How does a small helical protein grip a surface that mixes aromatic rings, histidines and acidic side chains? Rings offer nonpolar area to cover, while polar groups give up water when buried and need new partners. That is the problem posed by this site on an ankyrin repeat domain-containing protein from a Poribacteria bacterium. Every structure and binding effect here is computed, and none has been measured.

The target is: MLQPVLDKNRSSQGKQAVTEALFSVFNNANVTKVAEFLNAYPRLNEDKDQMGRTPIQALTEAPVWVWQENDRPRQEIYHLLVQSGADPTVVSAIVSGDVDGIRGFLDRDAPFIHMPLETHGGKHLPLSLAAMFNRPAVMEQLIMAGADVHADHEAALIEAAWSNSVKAAEMLFQHGAQINPSSRESHPLHHACYDISPKTAIFLLNNNADPNAHLGVSVG

The starting binder, a 67-residue minibinder, is: SREEKLEYLKELHEQLKEAVENNASEEYVKELGDEIMKTVKQLKQTFEVKMIFYQSRGLLYEYRRQQ

Predicted structure:
């Protein structure tokens, strides 16, 4: 059958114009507009921006607070991109909460759970990245596959604390994460600044975190 | 001033980056991390401040892995 008009010529001008239009709607997390673009331009997922990123890369490489501002719509956009042929990476599946994608990766290459993943916020083990983005369903899959709750000196619980990822913190606690480790640097309340991470700070205190672990934290 | 605190935060971040690259003592890295968190709390949460803190978190994670 006929290819879409955009698929005939992948000129730099055509790619740039379509890619720029798509990325302008990511800032508003406008699910309806993204769906309209994908319907009109079926091969959009193959285009790259000026930084060499595909649409799914540009969407999912945003910092955690950008996700938190529009979490549900960004997850919907991720699934629209995948449904239209985008290939997720382990990182993109984790930050988007794509449990089915993670199951697929585990079936093919389970040892990835032990390998640090490169992100704009540094290198993180998969469980720590999932905790940072508050993805309990992905975390459950990783833990069931053998991810170490305590790895990198309680890093997963620390990342949940820094990001106010309370559901992630609850799941890590339920799986034995140390709320009061012997090292203050590993202490999650030390990193859960109450003014920045109030829900996680409250959770930790309700579960016997030592309130003296973090100078300047208000327990109110 | 706010401008002075933001420049102080940027300086702390660069010191943390150097400390992690050189595998400095845990006490020194902890002091840098604590001062960064304190300084971030005292600043308006602009995109720039959030990004510096986010990148500092990544450096602290890398340091923990080295230990």
């Amino acid at each position: 059958m006929l290819q879409p008009v955009l698929d005939k010529n992948r000129s730099s001008q055509g790619k740039q114009a379509v890619t720029e239009a798509l990325f302008s709607v990511f800032n508003n997390a406008n699910v309806t507009k993204v769906a309209e673009f994908l319907n009109a331009y079926p091969r959009l997922n193959e285009d790259k921006d000026q930084m060499g990123r595909t649409p799914i890369q540009a969407l999912t490489e945003a910092p955690v607070w950008v996700w938190q501002e529009n979490d549900r719509p960004r997850q919907e956009i991720y699934h629209l991109l995948v449904q239209s042929g985008a290939d997720p990476t382990v990182v993109s599946a984790i930050v988007s909460g794509d449990v089915d994608g993670i199951r697929g990766f585990l079936d093919r290459d389970a040892p990835f759970i032990h390998m640090p993943l490169e992100t704009h916020g540094g290198k993180h083990l998969p469980l720590s990245l999932a905790a940072m983005f508050n993805r309990p369903a992905v975390m459950e899959q990783l833990i069931m596959a053998g991810a170490d709750v305590h790895a990198d000196h309680e890093a997963a619980l620390i990342e949940a604390a820094w990001s106010n990822s309370v559901k992630a913190a609850e799941m890590l606690f339920q799986h034995g994460a140390q709320i009061n480790p012997s090292s203050r640097e590993s202490h999650p309340l030390h990193h859960a600044c109450y003014d920045i991470s109030p829900k996680t700070a409250i959770f930790l205190l309700n579960n016997n975190a030592d309130p003296n672990a973090h100078l300047g934290v208000s327990v109110g | 001033s706010r401008e002075e605190k933001l420049e102080y935060l940027k300086e702390l971040h660069e010191q943390l980056k150097e400390a992690v690259e050189n595998n400095a003592s845990e006490e020194y890295v902890k002091e840098l991390g604590d001062e960064i968190m304190k300084t971030v709390k005292q600043l308006k949460q602009t995109f720039e401040v959030k990004m510096i803190f986010y990148q500092s978190r990544g450096l602290l994670y890398e340091y923990r892995r080295q230990q």

Each trial makes changes to the binder, starting from the best design so far.

The binder's R2, in helix 1, has no steady target contact, while Y54, in helix 3, rests against the target's P63, V64, W65, H120, G121 and M132. Would dropping R2E with Y54W mean missing a better binder?

Yes, it is predicted to bind better, and both changes carry forward. E2 stays out of contact, while W54 keeps most of these neighbors and trades V64 for W162. The larger ring probably fills this largely nonpolar pocket more fully, though neither change is tested alone.

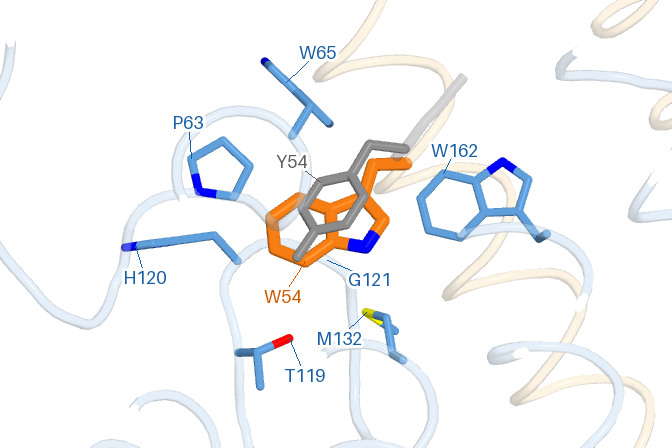
Y54W near the target's P63, W65, M132 and W162, with the old side chain gray, the new one orange and target residues blue. Throughout, dashed lines are the polar contacts of just the one model drawn; the text goes by what most predictions agree on, which may be fewer bonds.

The binder's F53, in helix 3, now lies against the target's Y194, and W54 occupies its pocket. How should F53K with W54Y rank against the best design so far?

Far below it in predicted binding, with no reliable placement on the target. Tyrosine at 54 was tolerated at the start, so suspicion falls on replacing the ring at 53 with a charge.

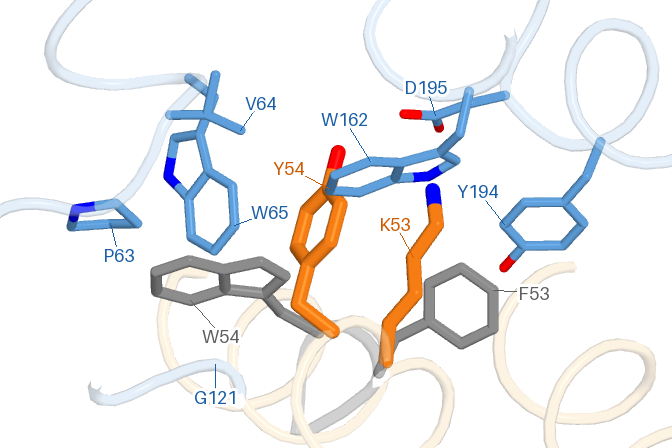
W54Y and F53K on the earlier pose, near the target's W65, W162 and Y194.

In helix 3, the binder's F47 touches the target's P63 and W65, and K50 also touches W65. What would you anticipate from F47K with K50F?

A large predicted decline, with no trustworthy bound structure. Swapping ring and charge preserves composition, but each probably needs its own place around W65.

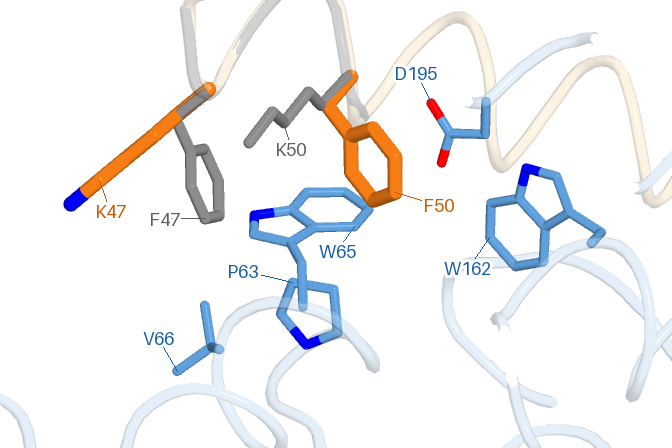
F47K and K50F on the earlier pose, near the target's P63, W65 and V66.

Beyond F47 and K50, the binder's R57, in helix 3, forms a salt bridge with the target's E159, leans on W162 and hydrogen-bonds to H191. Would skipping F47W, K50F and R57E together cost a better binder?

No, predicted binding falls sharply and the placement is uncertain. A glutamate at 57 would probably repel E159, although the other changes may share the blame.

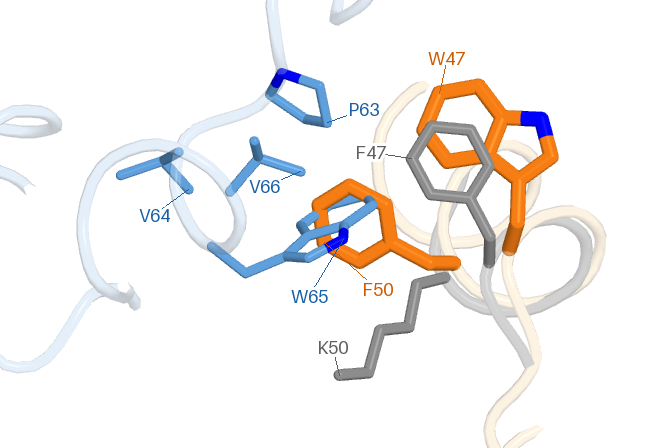
F47W and K50F on the earlier pose, near the target's P63, W65 and V66.

The binder's Q55, in helix 3, hydrogen-bonds to the backbone of the target's H120, while F53 meets Y194. Where should F53L with Q55D rank?

Far lower in predicted binding, without a dependable pose. Aspartate is shorter than glutamine and cannot normally donate a hydrogen bond, so it may fail to engage that backbone.

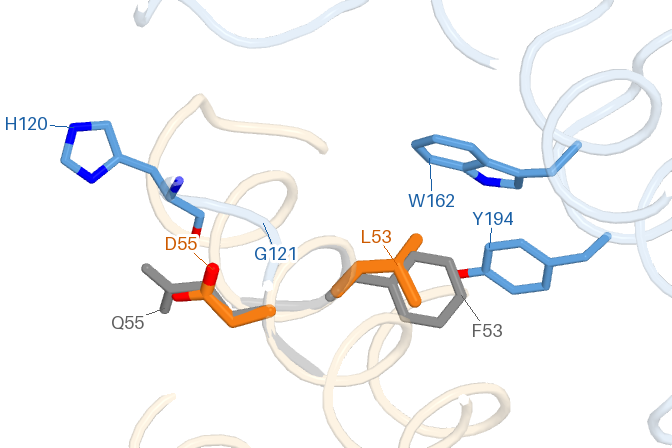
F53L and Q55D on the earlier pose, near the target's H120, W162 and Y194.

What would you expect from F47A with Q55R, which replaces the binder's contacts with the target's P63, W65 and H120 backbone?

Weaker predicted binding. A47 has no steady contact and R55 only grazes H120. Losing both nonpolar coverage and a hydrogen bond plausibly outweighs a new bond from the binder's E62 to the target's K123 backbone.

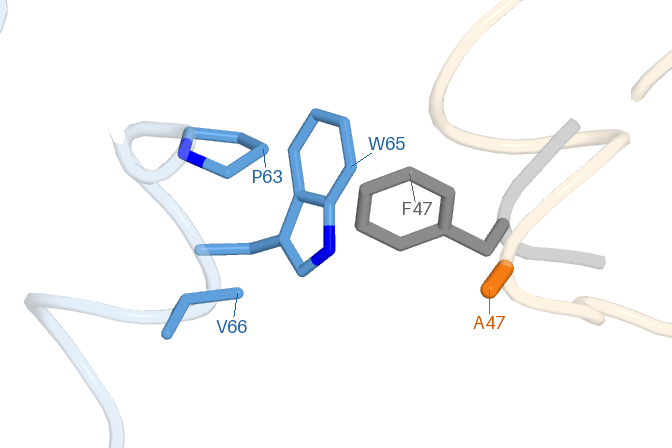
F47A near the target's P63, W65 and V66.

The binder's K50 lies along the target's W65, and neighboring M51 touches P63. Is K50H with M51A worth keeping?

No, modelled binding declines. The binder shifts, bringing H50 against the target's F23, A62 and P63, and A51 against H120. The longer original side chains may help hold helix 3 in position.

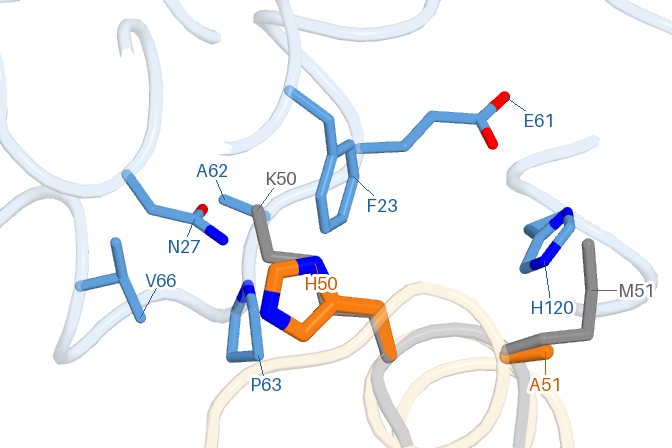
K50H and M51A near the target's F23, P63 and H120, with the old binder laid onto the new pose.

The binder's D34, in helix 2, forms a salt bridge with the target's R184, and F47 covers P63 and W65. Its Y61, in helix 3, touches K123, H124 and A155 and hydrogen-bonds to D152 and the L125 backbone. How should D34E, F47E and Y61F together rank?

Lower in predicted binding. The pose moves: E34 loses steady contact, E47 hydrogen-bonds to W65, and F61, lacking a hydroxyl, settles against A155, I158 and E159. A polar bond at 47 may be a poor substitute for a ring, but no change is isolated.

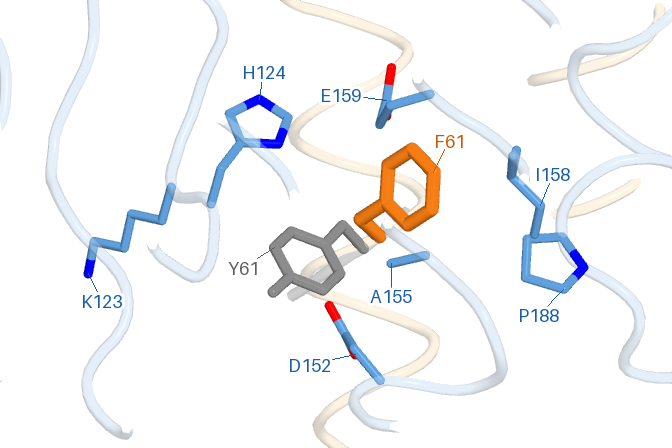
Y61F near the target's D152, A155, I158 and E159.

The binder's R64, late in helix 3, touches the target's E185 and makes a backbone hydrogen bond with H153, while K50 meets W65. What might K50Y with R64H do?

Predicted binding drops steeply, and no convincing complex emerges. Both changes exchange a flexible cation for a rigid ring, which may fit these positions poorly.

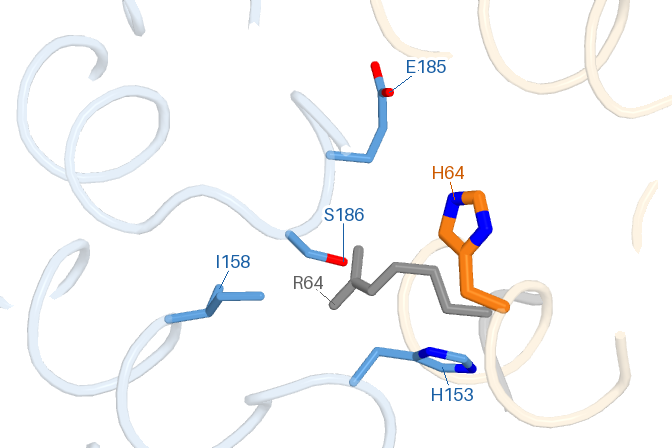
R64H on the earlier pose, near the target's H153, I158 and E185.

The binder's F47, F53 and Q55 meet the target's P63 and W65, Y194, and H120, respectively. Would passing over F47W, F53L and Q55M together lose a better binder?

No, computed binding is weaker. W47 keeps its partners, but L53 only brushes W162 and M55 scarcely reaches H120, so the lost contacts at 53 and 55 are the likelier cause. Leucine at 53 still permits a pose here, hinting that Q55D contributed to the earlier, larger decline.

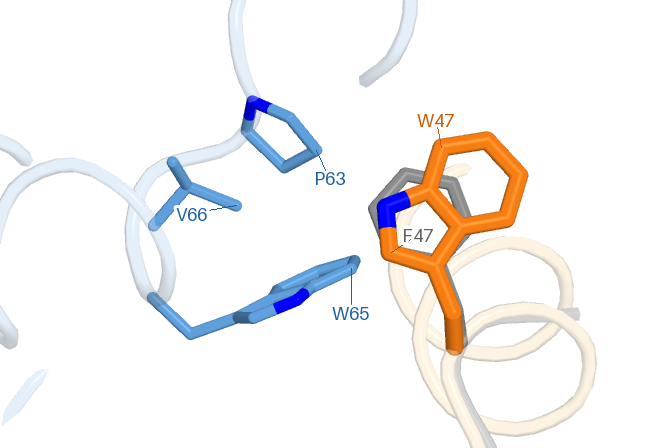
F47W near the target's P63, W65 and V66.

The binder's S25, in a loop, has no steady target contact, and K41, in helix 2, just grazes the target's Y194. Where should S25D with K41R rank?

Higher in predicted binding, so both changes carry forward. D25 remains out of contact, while R41 rests against Y194. Arginine's flat, charged end suits an aromatic ring and may explain the gain.

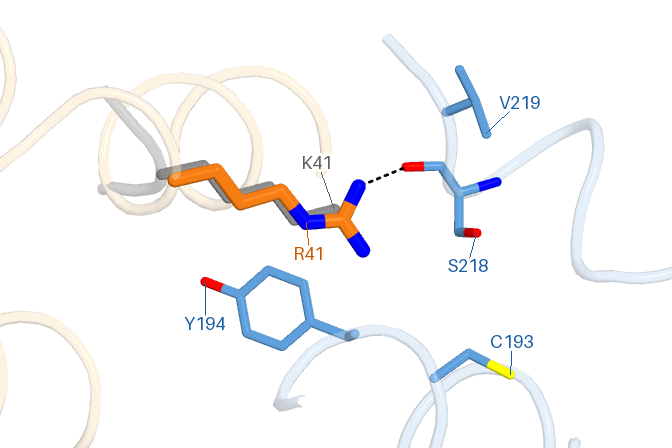
K41R near the target's C193 and Y194.

With the binder's R41 on the target's Y194 and W54 in its pocket, what would you anticipate from R41K with W54T?

A large predicted decline. K41 makes only glancing contact with C193 and D195, and T54 retains just W65. Lysine at 41 served in earlier designs, so the emptied pocket is probably the main cost.

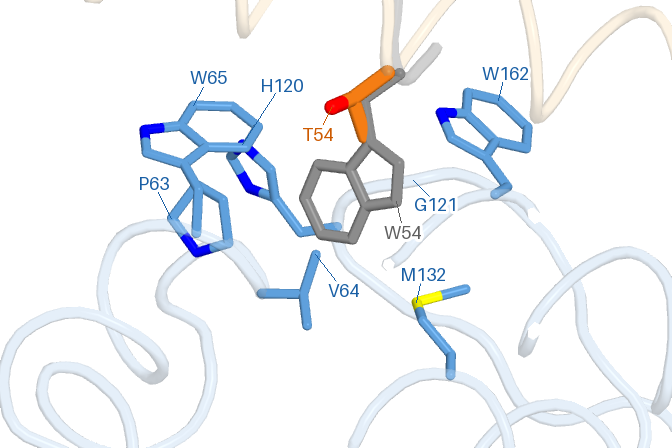
W54T near the target's P63, W65, M132 and W162.

The binder's D34 pairs with the target's R184 but sits near the like-charged E185. Its M37, in helix 2, touches Y194, and Y61 hydrogen-bonds to S128, D152 and the L125 backbone. Would dropping D34S, M37E and Y61L together mean missing a better binder?

Yes, predicted binding improves, and all three carry forward. S34 has no steady contact, E37 hydrogen-bonds to H190, and L61 only skims K123, H124, D152 and A155. The binder's R65 gains a bond to the K123 backbone. The new bonds and relief of repulsion may help, but with so much lost, the contacts do not fully explain the gain.

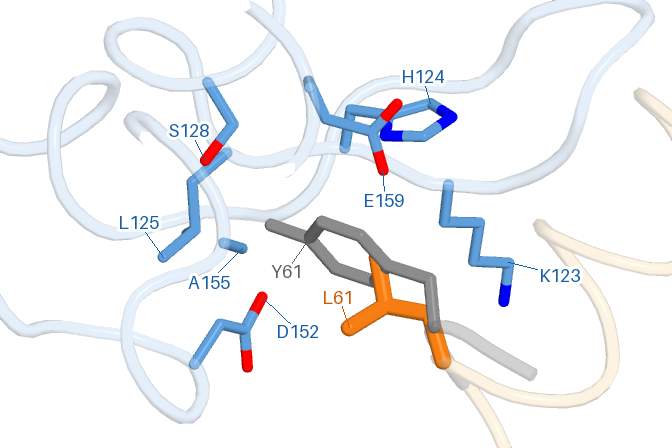
Y61L near the target's H124, L125, S128 and D152.

The binder's E37 now bonds to the target's H190, W54 fills its pocket, and R57 engages E159, W162 and H191. How should E37Y, W54Q and R57F together rank?

Far lower in predicted binding, with no credible placement. Putting a polar group in the pocket and rings in place of charges probably mismatches several sites at once.

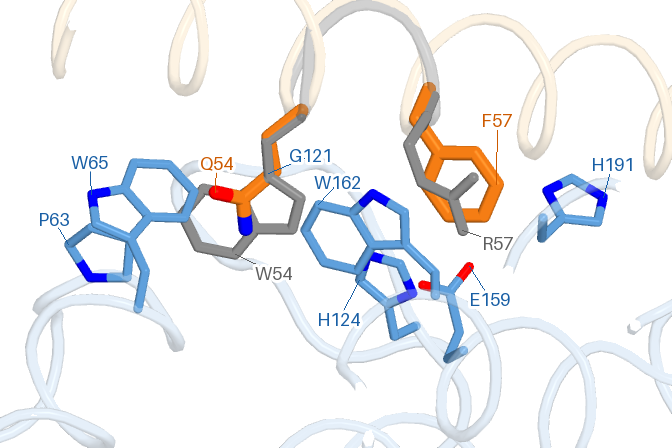
W54Q and R57F on the earlier pose, near the target's W65, E159 and W162.

The binder's R65, ending helix 3, touches the target's P116, bonds to the K123 backbone and forms a salt bridge with D152, while R41 meets Y194. What would you expect from R41D with R65M?

Much weaker predicted binding. D41 loses steady contact, and M65 touches P116, K123 and D152 without either polar bond. Methionine apparently supplies bulk where charge is also needed, though losing R41 may matter too.

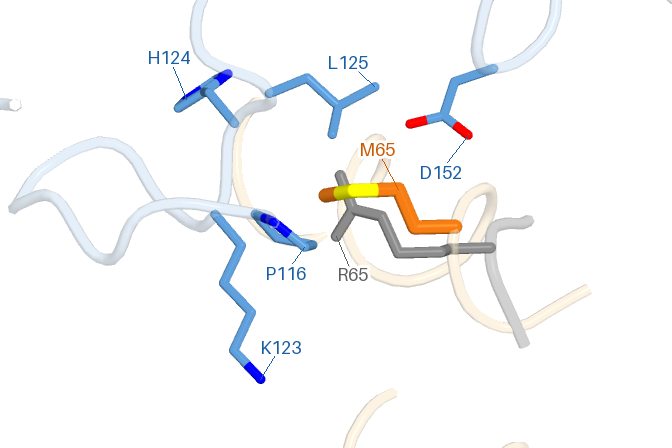
R65M near the target's P116, K123 and D152.

The binder's F47 now covers the target's V66 as well as P63 and W65, while E37 holds H190 and R65 holds D152. Is the combination of E37P, F47V and R65M worth keeping?

No, modelled binding falls sharply, leaving no reliable pose. Proline may disrupt helix 2, valine offers less nonpolar surface, and methionine cannot form a salt bridge.

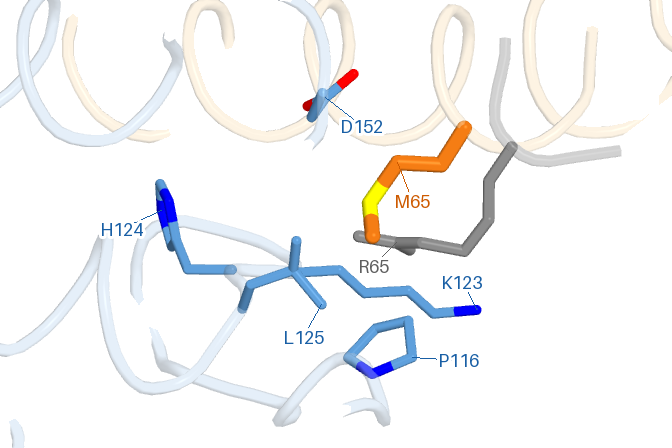
R65M beside the target's P116, K123, H124 and D152.

The binder's F47 and K50 both still rest on the target's W65. Where should F47K with K50Y rank?

Far below the best design so far in predicted binding, again without a secure placement. This echoes the earlier swap of ring and charge, and suggests that a ring at 50 cannot replace one at 47.

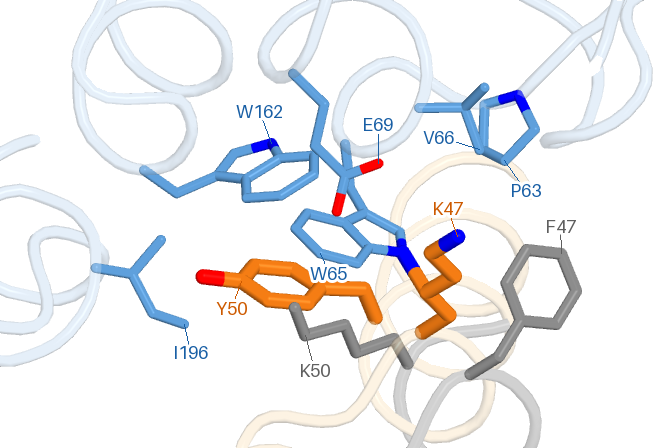
F47K and K50Y near the target's P63, W65 and V66.

The binder's F53 now only brushes the target's W162 and D195, while R57 still engages E159, W162 and H191. What might F53Q with R57K do?

Predicted binding declines greatly, and the pose is uncertain. Lysine keeps the charge but may not reproduce arginine's reach to several partners. F53 may also matter more than its light contacts suggest.

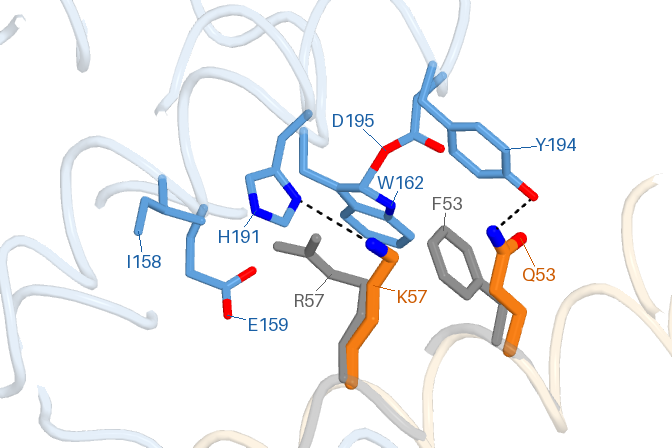
R57K and F53Q near the target's E159, W162 and H191.

The best design overall carries R2E, S25D, D34S, M37E, K41R, Y54W and Y61L. It has a confidently modelled interface and is predicted to bind far better than the start.

Its sequence is: SEEEKLEYLKELHEQLKEAVENNADEEYVKELGSEIEKTVRQLKQTFEVKMIFWQSRGLLLEYRRQQ

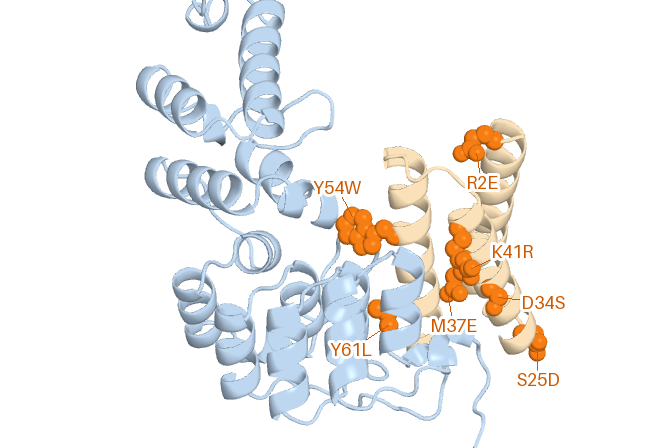
The final complex, with the target pale blue, the binder pale orange and side chains that differ from the start as orange spheres.

The predictions favor an interface carried by the binder's helix 3. They favor tryptophan at 54, among the target's P63, W65, M132 and W162, and phenylalanine at 47, with lysine at 50 and methionine at 51 around W65. Arginines at 57 and 65 complement the target's E159 and D152, glutamine at 55 bonds to the H120 backbone, and arginine at 64 rests on H153. Helix 2 adds arginine at 41 against Y194, glutamate at 37 for H190 and lysine at 30 for E185. Position 61 can do without tyrosine's hydrogen bonds.

Because changes always came in groups, single-position preferences remain inferences. Still, the predictions argue against small or charged residues at 47, small or polar ones at 54, rings at 50, and replacing the binder's F53, Q55 or interface arginines.